# Shaping a minibinder for an AMP-binding enzyme C-terminal domain

How does a small protein hold on to a surface where charged and greasy groups lie side by side? Covering a hydrophobic side chain is usually favorable, but covering a charged or polar group strips away water that something must replace. Our target, a bacterial AMP-binding enzyme C-terminal domain-containing protein, poses this problem across a site built from helices, strands and loops.

Target sequence: MIICSGNNIAGPEIESVLLEHPSVLEAAVVASPDELHGMVPKAFVVVHGNHRASEDLKKELQDFVRHELARYKYPRKIEFVPELPKTSTGKIRRSELRRAEFQG

Starting binder: SERLRRRLGYLRAKIEFAVADAKPEVQPIIREFGERFLRYAEDPDAPPVTDAEIASAPLEDKNKRVLRNLRQQAGNLHADRIEAARAQ

Structure prediction before any mutation:
């Protein structure tokens, strides 16, 4: 659970919606520190090879999630990455992503 | 419902992109998988595409990665359609 301005947000819920978007190959959502909200959902997104990571795509993904879920249930931060860290069984290491967000 | 129809449209769009992004010689293989994903997403009695079928396909790893994503999306739609029918 990610608490953002007093709202409980399930990272997996946002991940599931992001994965429906045609441009998204993989997604992981973790808590990220934020001066205004305390913490916010941050999405790490792998896009399909022919799609371009951009500020326009970031806004498109945020609007997409907001449309499918609720106004506050969207990733306020998005970082496009070429790959996500995985275990030997292929599971995404979300704890590694979260730890990096809070150690910086 | 309307959200399920939108999600099916997103799945169709992802399939079209996956085909177009692939080398021409394997596009028919990816298209055939795509048709099976759509059937599974829409028909509660349709058989799923298995992980083994994707793993054994004569495709590059990048294409198999995309097919696994599509398999998950089709499965999510399949399960949600069954749940929606039961919740009436």
């Amino acid at each position: 659970m990610i608490i953002c301005s007093g709202n409980n947000i399930a990272g997996p819920e946002i991940e599931s919606v992001l994965l429906e978007h045609p441009s998204v190959l993989e997604a992981a959502v973790v808590a990220s520190p934020d001066e205004l909200h305390g913490m916010v959902p941050k999405a790490f997104v792998v896009v399909h090879g022919n799609h371009r990571a951009s500020e326009d795509l970031k806004k498109e993904l945020q609007d997409f999630v907001r449309h499918e879920l609720a106004r506050y249930k969207y990733p306020r931060k998005i970082e496009f990455v070429p790959e996500l860290p995985k275990t030997s069984t292929g599971k995404i290491r979300r704890s590694e992503l979260r730890r990096a967000e809070f150690q910086g | 419902s309307e959200r399920l129809r939108r999600r099916l449209g997103y799945l169709r769009a992802k399939i079209e992109f996956a085909v177009a992004d692939a080398k021409p010689e394997v596009q028919p293989i990816i298209r055939e998988f795509g048709e099976r994903f759509l059937r599974y997403a829409e028909d509660p009695d349709a058989p799923p595409v298995t992980d083994a079928e994707i793993a054994s396909a004569p495709l590059e790893d990048k294409n198999k990665r995309v097919l696994r994503n599509l398999r998950q999306q089709a499965g999510n739609l399949h399960a949600d359609r069954i749940e929606a029918a039961r919740a009436q």

The binder has 88 residues and meets the target with helices 1 and 4. Every structure and binding change here comes from computation, with nothing measured at the bench. Each trial is compared with the working design, the best so far, which begins as the starting binder.

## Trial 1: R65Y

What happens if the binder's Arg65, in helix 4, becomes tyrosine?

Prediction: The swap is expected to leave affinity about the same, and it is not kept. Arg65 rests against the target's Leu25 and forms a salt bridge with its Glu26, but also sits near its positive Lys86. Removing the charge might sacrifice an attraction and relieve a repulsion together, though the variant's pose is too uncertain to tell.

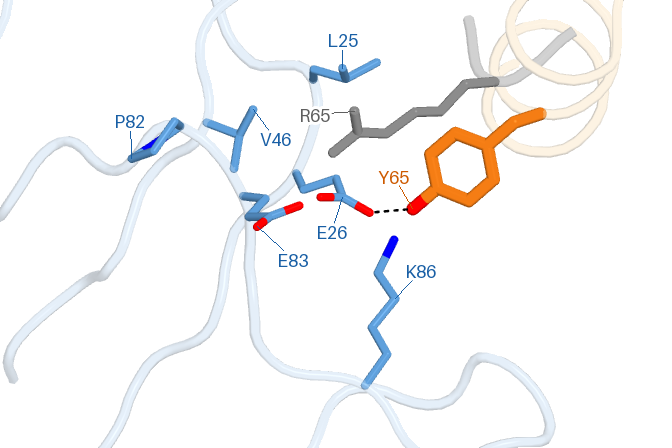
R65Y near the target's Leu25, Glu26 and Lys86, with the old side chain in gray, the new one in orange and target residues in blue. Only one of the repeated predictions is pictured each time, with dashes for its possible hydrogen bonds; the description keeps to bonds found in a majority of the models.

## Trial 2: K14F

How does phenylalanine fare in place of the binder's Lys14, in helix 1?

Prediction: It ranks lower, so lysine stays. Lys14 hydrogen-bonds to the target's backbone at Leu19, His21 and Val24 and lies against its His21 and Pro22. The variant has no reliable pose, but a phenyl ring cannot donate hydrogen bonds, which may leave those backbone groups unsatisfied.

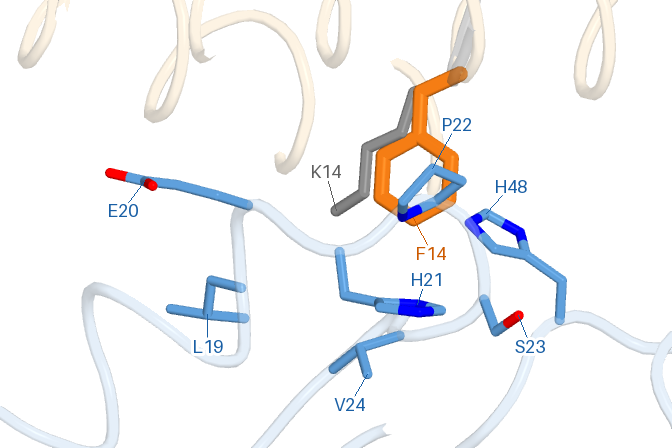
K14F laid onto the earlier design's pose, beside the target's Leu19, His21, Pro22 and Val24.

## Trial 3: K14R and D21A

Suppose the binder's Lys14 becomes arginine while Asp21, also in helix 1, becomes alanine. What follows?

Prediction: The pair is expected to reduce affinity and is dropped. Arginine keeps the charge, but its broad tip may fit poorly where lysine meets the target's backbone. Alanine cannot make Asp21's hydrogen bond to the target's Asn50. With both swaps together and the pose in doubt, we cannot assign blame.

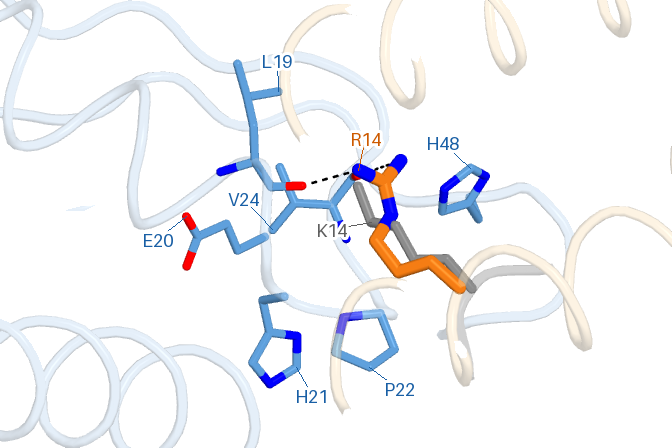
K14R near the target's Leu19, His21, Pro22 and Val24.

## Trial 4: N69H

What does histidine do in place of the binder's Asn69, in helix 4?

Prediction: The swap is predicted to be harmless, with no clear gain, so asparagine stays. Both residues hydrogen-bond to the backbone of the target's Leu25. Histidine also touches the target's Leu19 and Leu25, and the binder's Tyr10 picks up the target's Pro22. Extra contact evidently need not raise a design's rank.

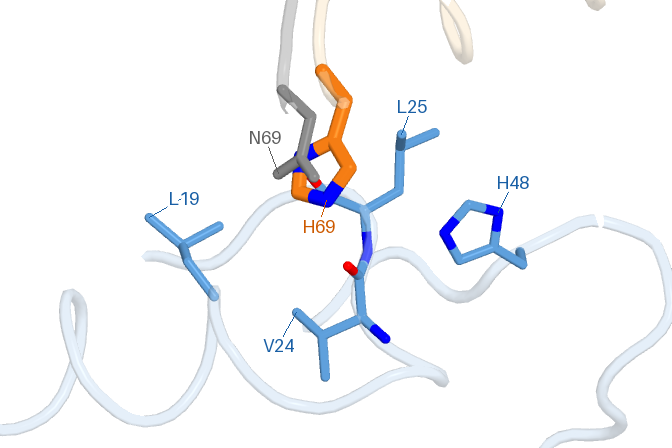
N69H near the target's Leu19, Val24, Leu25 and His48.

## Trial 5: K14Q

How does the binder respond when Lys14 becomes glutamine?

Prediction: The predicted effect is negative, and the swap is discarded. Glutamine can donate hydrogen bonds, but it is neutral and shorter than lysine, so it may fail to reproduce the bonds to the target's backbone. No trustworthy pose is available to check this.

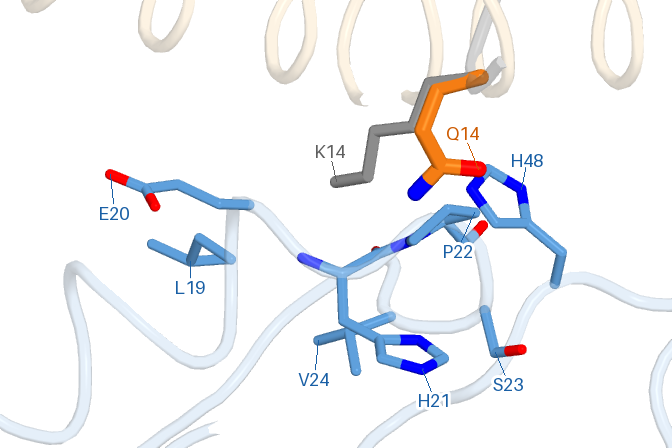
K14Q laid onto the earlier design's pose, near the target's Leu19, His21, Pro22 and Val24.

## Trial 6: Y10N

What if the binder's Tyr10, in helix 1, becomes asparagine?

Prediction: This is expected to hurt, so tyrosine remains. Tyr10 lies across the target's Glu20, Phe64 and Glu68 and hydrogen-bonds to that last glutamate. Asparagine is probably too short to span this patch, although its placement is uncertain.

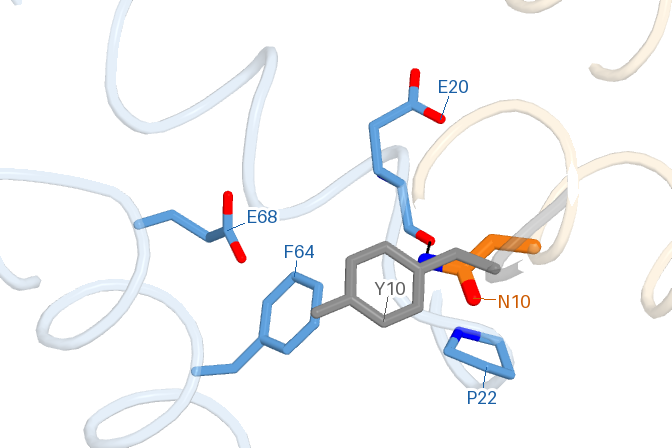
Y10N with the target's Glu20, Phe64 and Glu68.

## Trial 7: K14L

Where does leucine at the binder's position 14 leave us?

Prediction: The variant ranks lower and is set aside. Leucine could mimic lysine's hydrocarbon stem beside the target's Pro22, but it offers nothing to the backbone oxygens nearby. That explanation is an inference, since the pose is unresolved.

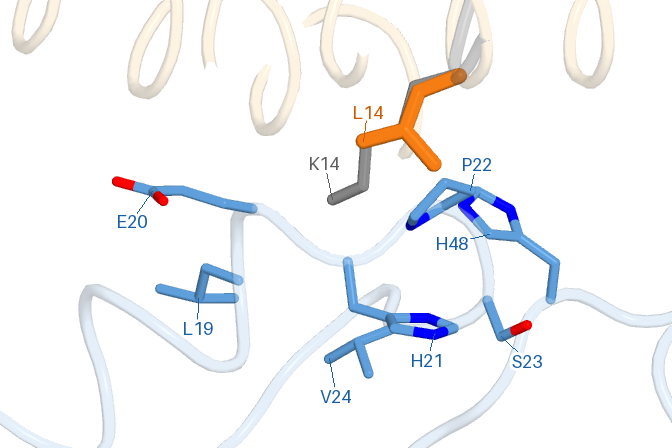
K14L laid onto the earlier design's pose, next to the target's Leu19, His21, Pro22 and Val24.

## Trial 8: F17L and R65K

What comes of changing the binder's Phe17, in helix 1, to leucine and its Arg65 to lysine?

Prediction: The predicted effect is neutral, and neither swap is kept. Phe17 sits against the target's His48 and His51, while Arg65 pairs with the target's Glu26. Leucine preserves hydrophobic character and lysine preserves charge, which may explain the tie. Without a dependable pose, we cannot say which contacts survive.

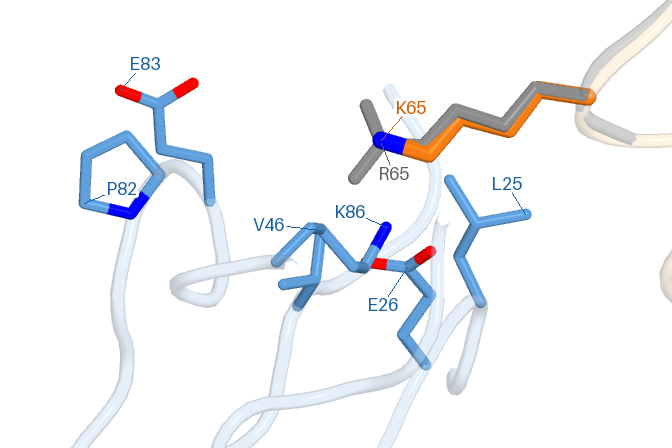
R65K near the target's Leu25, Glu26 and Lys86.

## Trial 9: Y10V

How does valine compare with the binder's Tyr10?

Prediction: It is predicted to be harmful and is not adopted. Valine has neither tyrosine's reach toward the target's Phe64 nor a hydroxyl for the target's Glu68, and it is less at home in a helix. These are plausible causes only, as the variant cannot be placed with confidence.

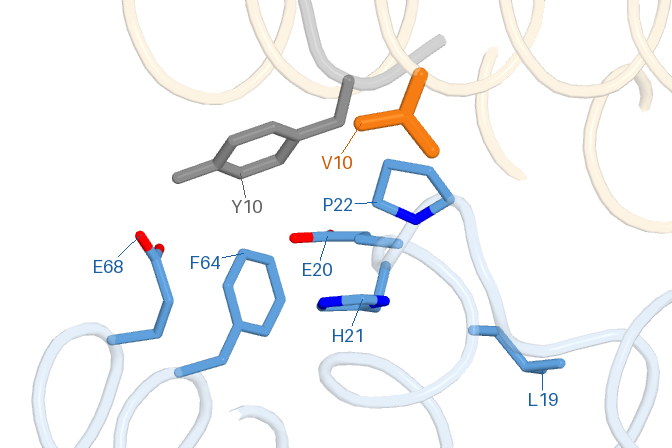
Y10V facing the target's Glu20, Phe64 and Glu68.

## Trial 10: K62Y

What happens when the binder's Lys62, in helix 4, becomes tyrosine?

Prediction: The swap is expected to enhance affinity and enters the working design. Lys62 has no lasting contact with the target, whereas tyrosine hydrogen-bonds to the target's His48 and the backbone of its Gly49. A rigid ring with a polar tip seems well suited to this loop.

Other contacts shift too. The binder's Arg3 gains a hydrogen bond to the target's Glu68 backbone and loses its salt bridge to the target's Glu20. The binder's Asn76 bonds to the target's Ser16, while binder residues Ala13 and Gln73 let go of target residues Pro22 and Leu19, respectively.

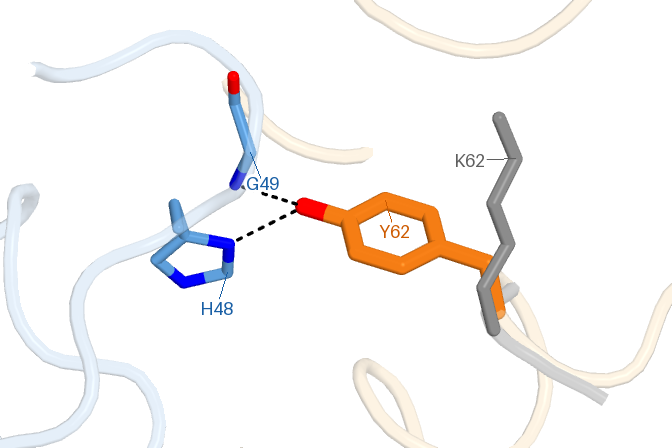
K62Y beside the target's His48 and Gly49.

## Trial 11: R7L

What is the effect of leucine in place of the binder's Arg7, in helix 1?

Prediction: It is expected to reduce affinity sharply, so arginine stays. Arg7 both leans on the target's Glu20 and forms a salt bridge with it. The variant lacks a credible pose, but leucine would plausibly crowd that carboxylate without compensating its charge.

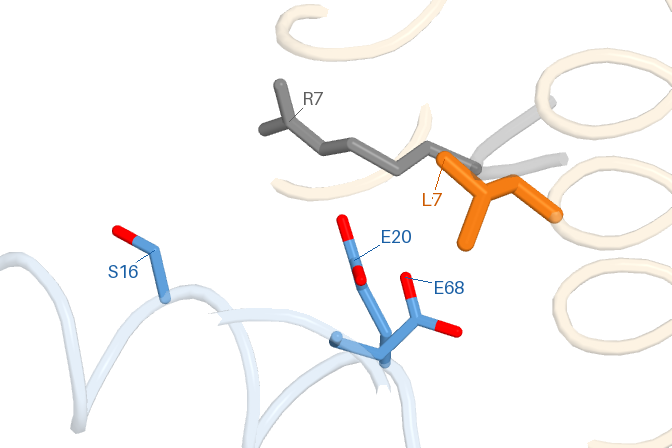
R7L near the target's Ser16, Glu20 and Glu68.

## Trial 12: G9D

What if the binder's Gly9, in helix 1, becomes aspartate?

Prediction: The variant ranks about level and is not carried forward. Neither residue makes steady contact with the target, which probably explains the indifference. Elsewhere, the binder's Arg3 trades its bond to the target's Glu68 backbone for a salt bridge to the target's Glu20, and the binder's Asn76 releases the target's Ser16.

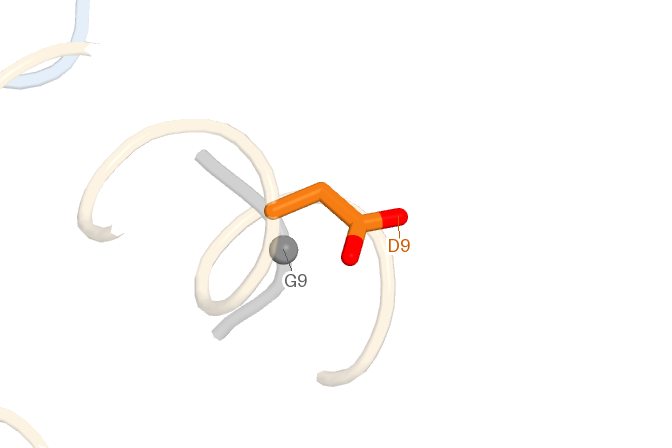
G9D, with no target residue close enough to be drawn.

## Trial 13: Y10R

How does arginine fare in place of the binder's Tyr10?

Prediction: The predicted effect is positive, and Arg10 joins the working design. Like tyrosine, it reaches the target's Phe64, but it now forms salt bridges with the target's Glu20 and Glu68. The binder's Asn69 also gains a hydrogen bond to the target's Val24 backbone. Length with a polar tip would explain why tyrosine outranks asparagine and valine here, and complementary charge would explain arginine's further advantage.

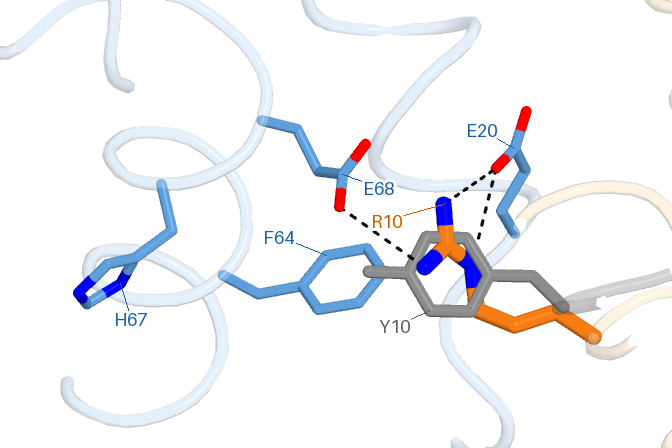
Y10R among the target's Glu20, Phe64 and Glu68.

## Trial 14: F17Q and S56R

What follows if the binder's Phe17 becomes glutamine and its Ser56, in helix 3, becomes arginine?

Prediction: Together they are expected to help, and both are kept. By now Phe17 rests against the target's Asn50, which glutamine only grazes. Position 56 has no steady target contact before or after. The contacts do not explain the gain, and neither swap can claim it alone.

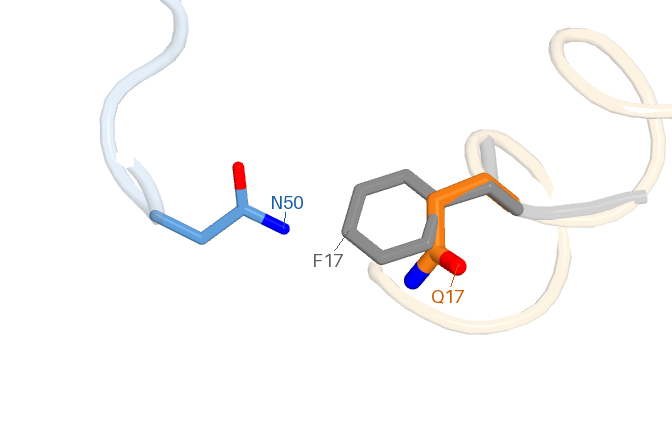
F17Q next to the target's Asn50.

## Trial 15: R10I

What does isoleucine do in place of the binder's Arg10?

Prediction: The variant ranks far lower, so arginine remains. Isoleucine touches the target's Glu20, but the salt bridges to the target's Glu20 and Glu68 vanish, as does the contact with its Phe64. New contact between the binder's Tyr62 and the target's Gly49 does not make up the loss. As with valine, a short nonpolar group appears mismatched to this acidic patch.

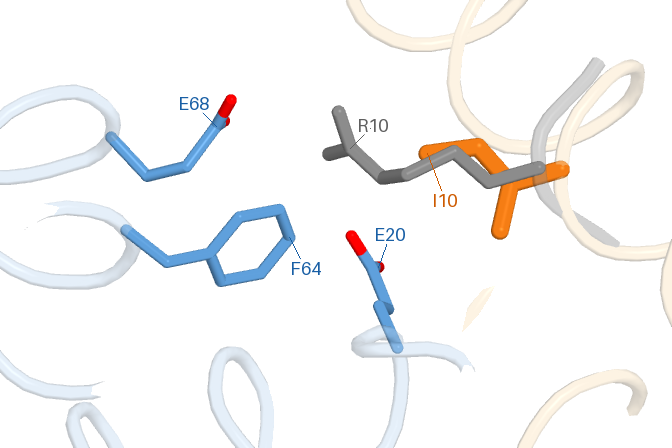
R10I with the target's Glu20, Phe64 and Glu68.

## Trial 16: N76L

Suppose the binder's Asn76, in helix 4, becomes leucine. How does it rank?

Prediction: The swap is expected to hurt and is left out. Asparagine hydrogen-bonds to the target's Ser16, while leucine merely rests against it. The serine's hydroxyl probably favors a polar neighbor.

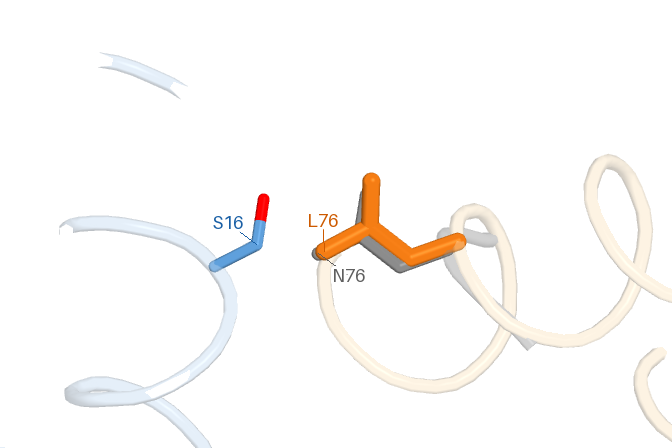
N76L beside the target's Ser16.

## Trial 17: K14N

What happens if the binder's Lys14 becomes asparagine?

Prediction: The swap is predicted to be helpful and enters the working design. At this stage Lys14 bonds to the backbone of the target's Leu19 and touches its Glu20 and Pro22. Asparagine bonds to the target's Glu20 backbone instead. The binder's Asn69 and Gln73 gain hydrogen bonds to the target's Leu19 backbone, and Gln73 again lies against that leucine.

A compact donor may leave room for helix 4 to take over lysine's role, which the bulkier or nonpolar replacements might not allow. Those were tried in an earlier design, however, so the surrounding swaps may matter too.

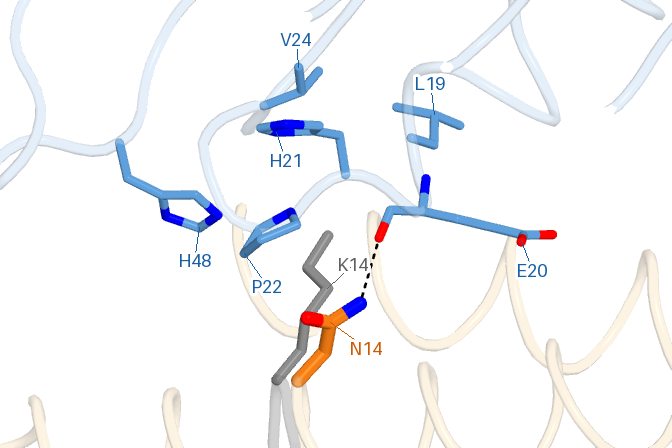
K14N near the target's Leu19, Glu20 and Pro22.

## The resulting design

The overall best carries Y10R, K14N, F17Q, S56R and K62Y. It ranks far higher than the starting binder, and its interface is predicted with confidence.

Final sequence: SERLRRRLGRLRANIEQAVADAKPEVQPIIREFGERFLRYAEDPDAPPVTDAEIARAPLEDYNKRVLRNLRQQAGNLHADRIEAARAQ

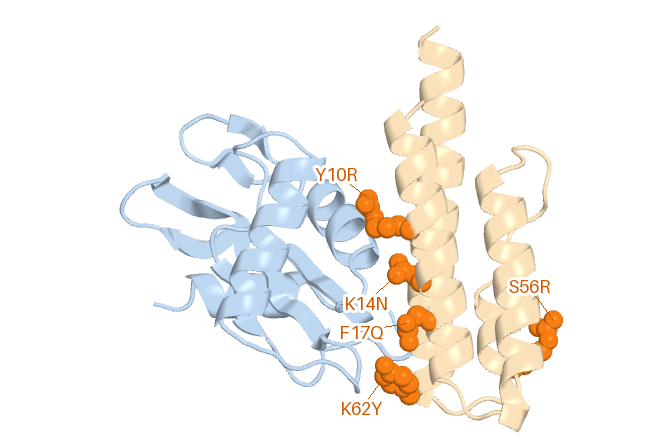
The whole final complex, with the target in pale blue, the binder in pale orange and side chains that differ from the start as orange spheres.

## What does this target want from a binder?

The predictions favor long, positive side chains facing the target's Glu20 and Glu68. Binder residues Arg3, Arg6, Arg7 and Arg10 supply them, with Arg10 also covering the target's Phe64. Nonpolar swaps at positions 7 and 10 bring the largest predicted losses and are the clearest thing to avoid.

They also favor hydrogen-bond donors along the target's exposed backbone from Leu19 to Leu25, provided by the binder's Asn14, Asn69 and Gln73. Position 14 is selective: asparagine ranks above lysine in the later design, while phenylalanine, leucine and glutamine rank below it in the starting one.

Toward the edges, the predictions favor tyrosine at binder position 62 for the target's His48 and Gly49, and asparagine over leucine at position 76 for the target's Ser16. The binder's Val66 and Gln72 add modelled contact with the target's leucines, and its Asp21 bonds to the target's Asn50, though none is tested alone. Binder positions 9 and 65 appear tolerant of the swaps tried.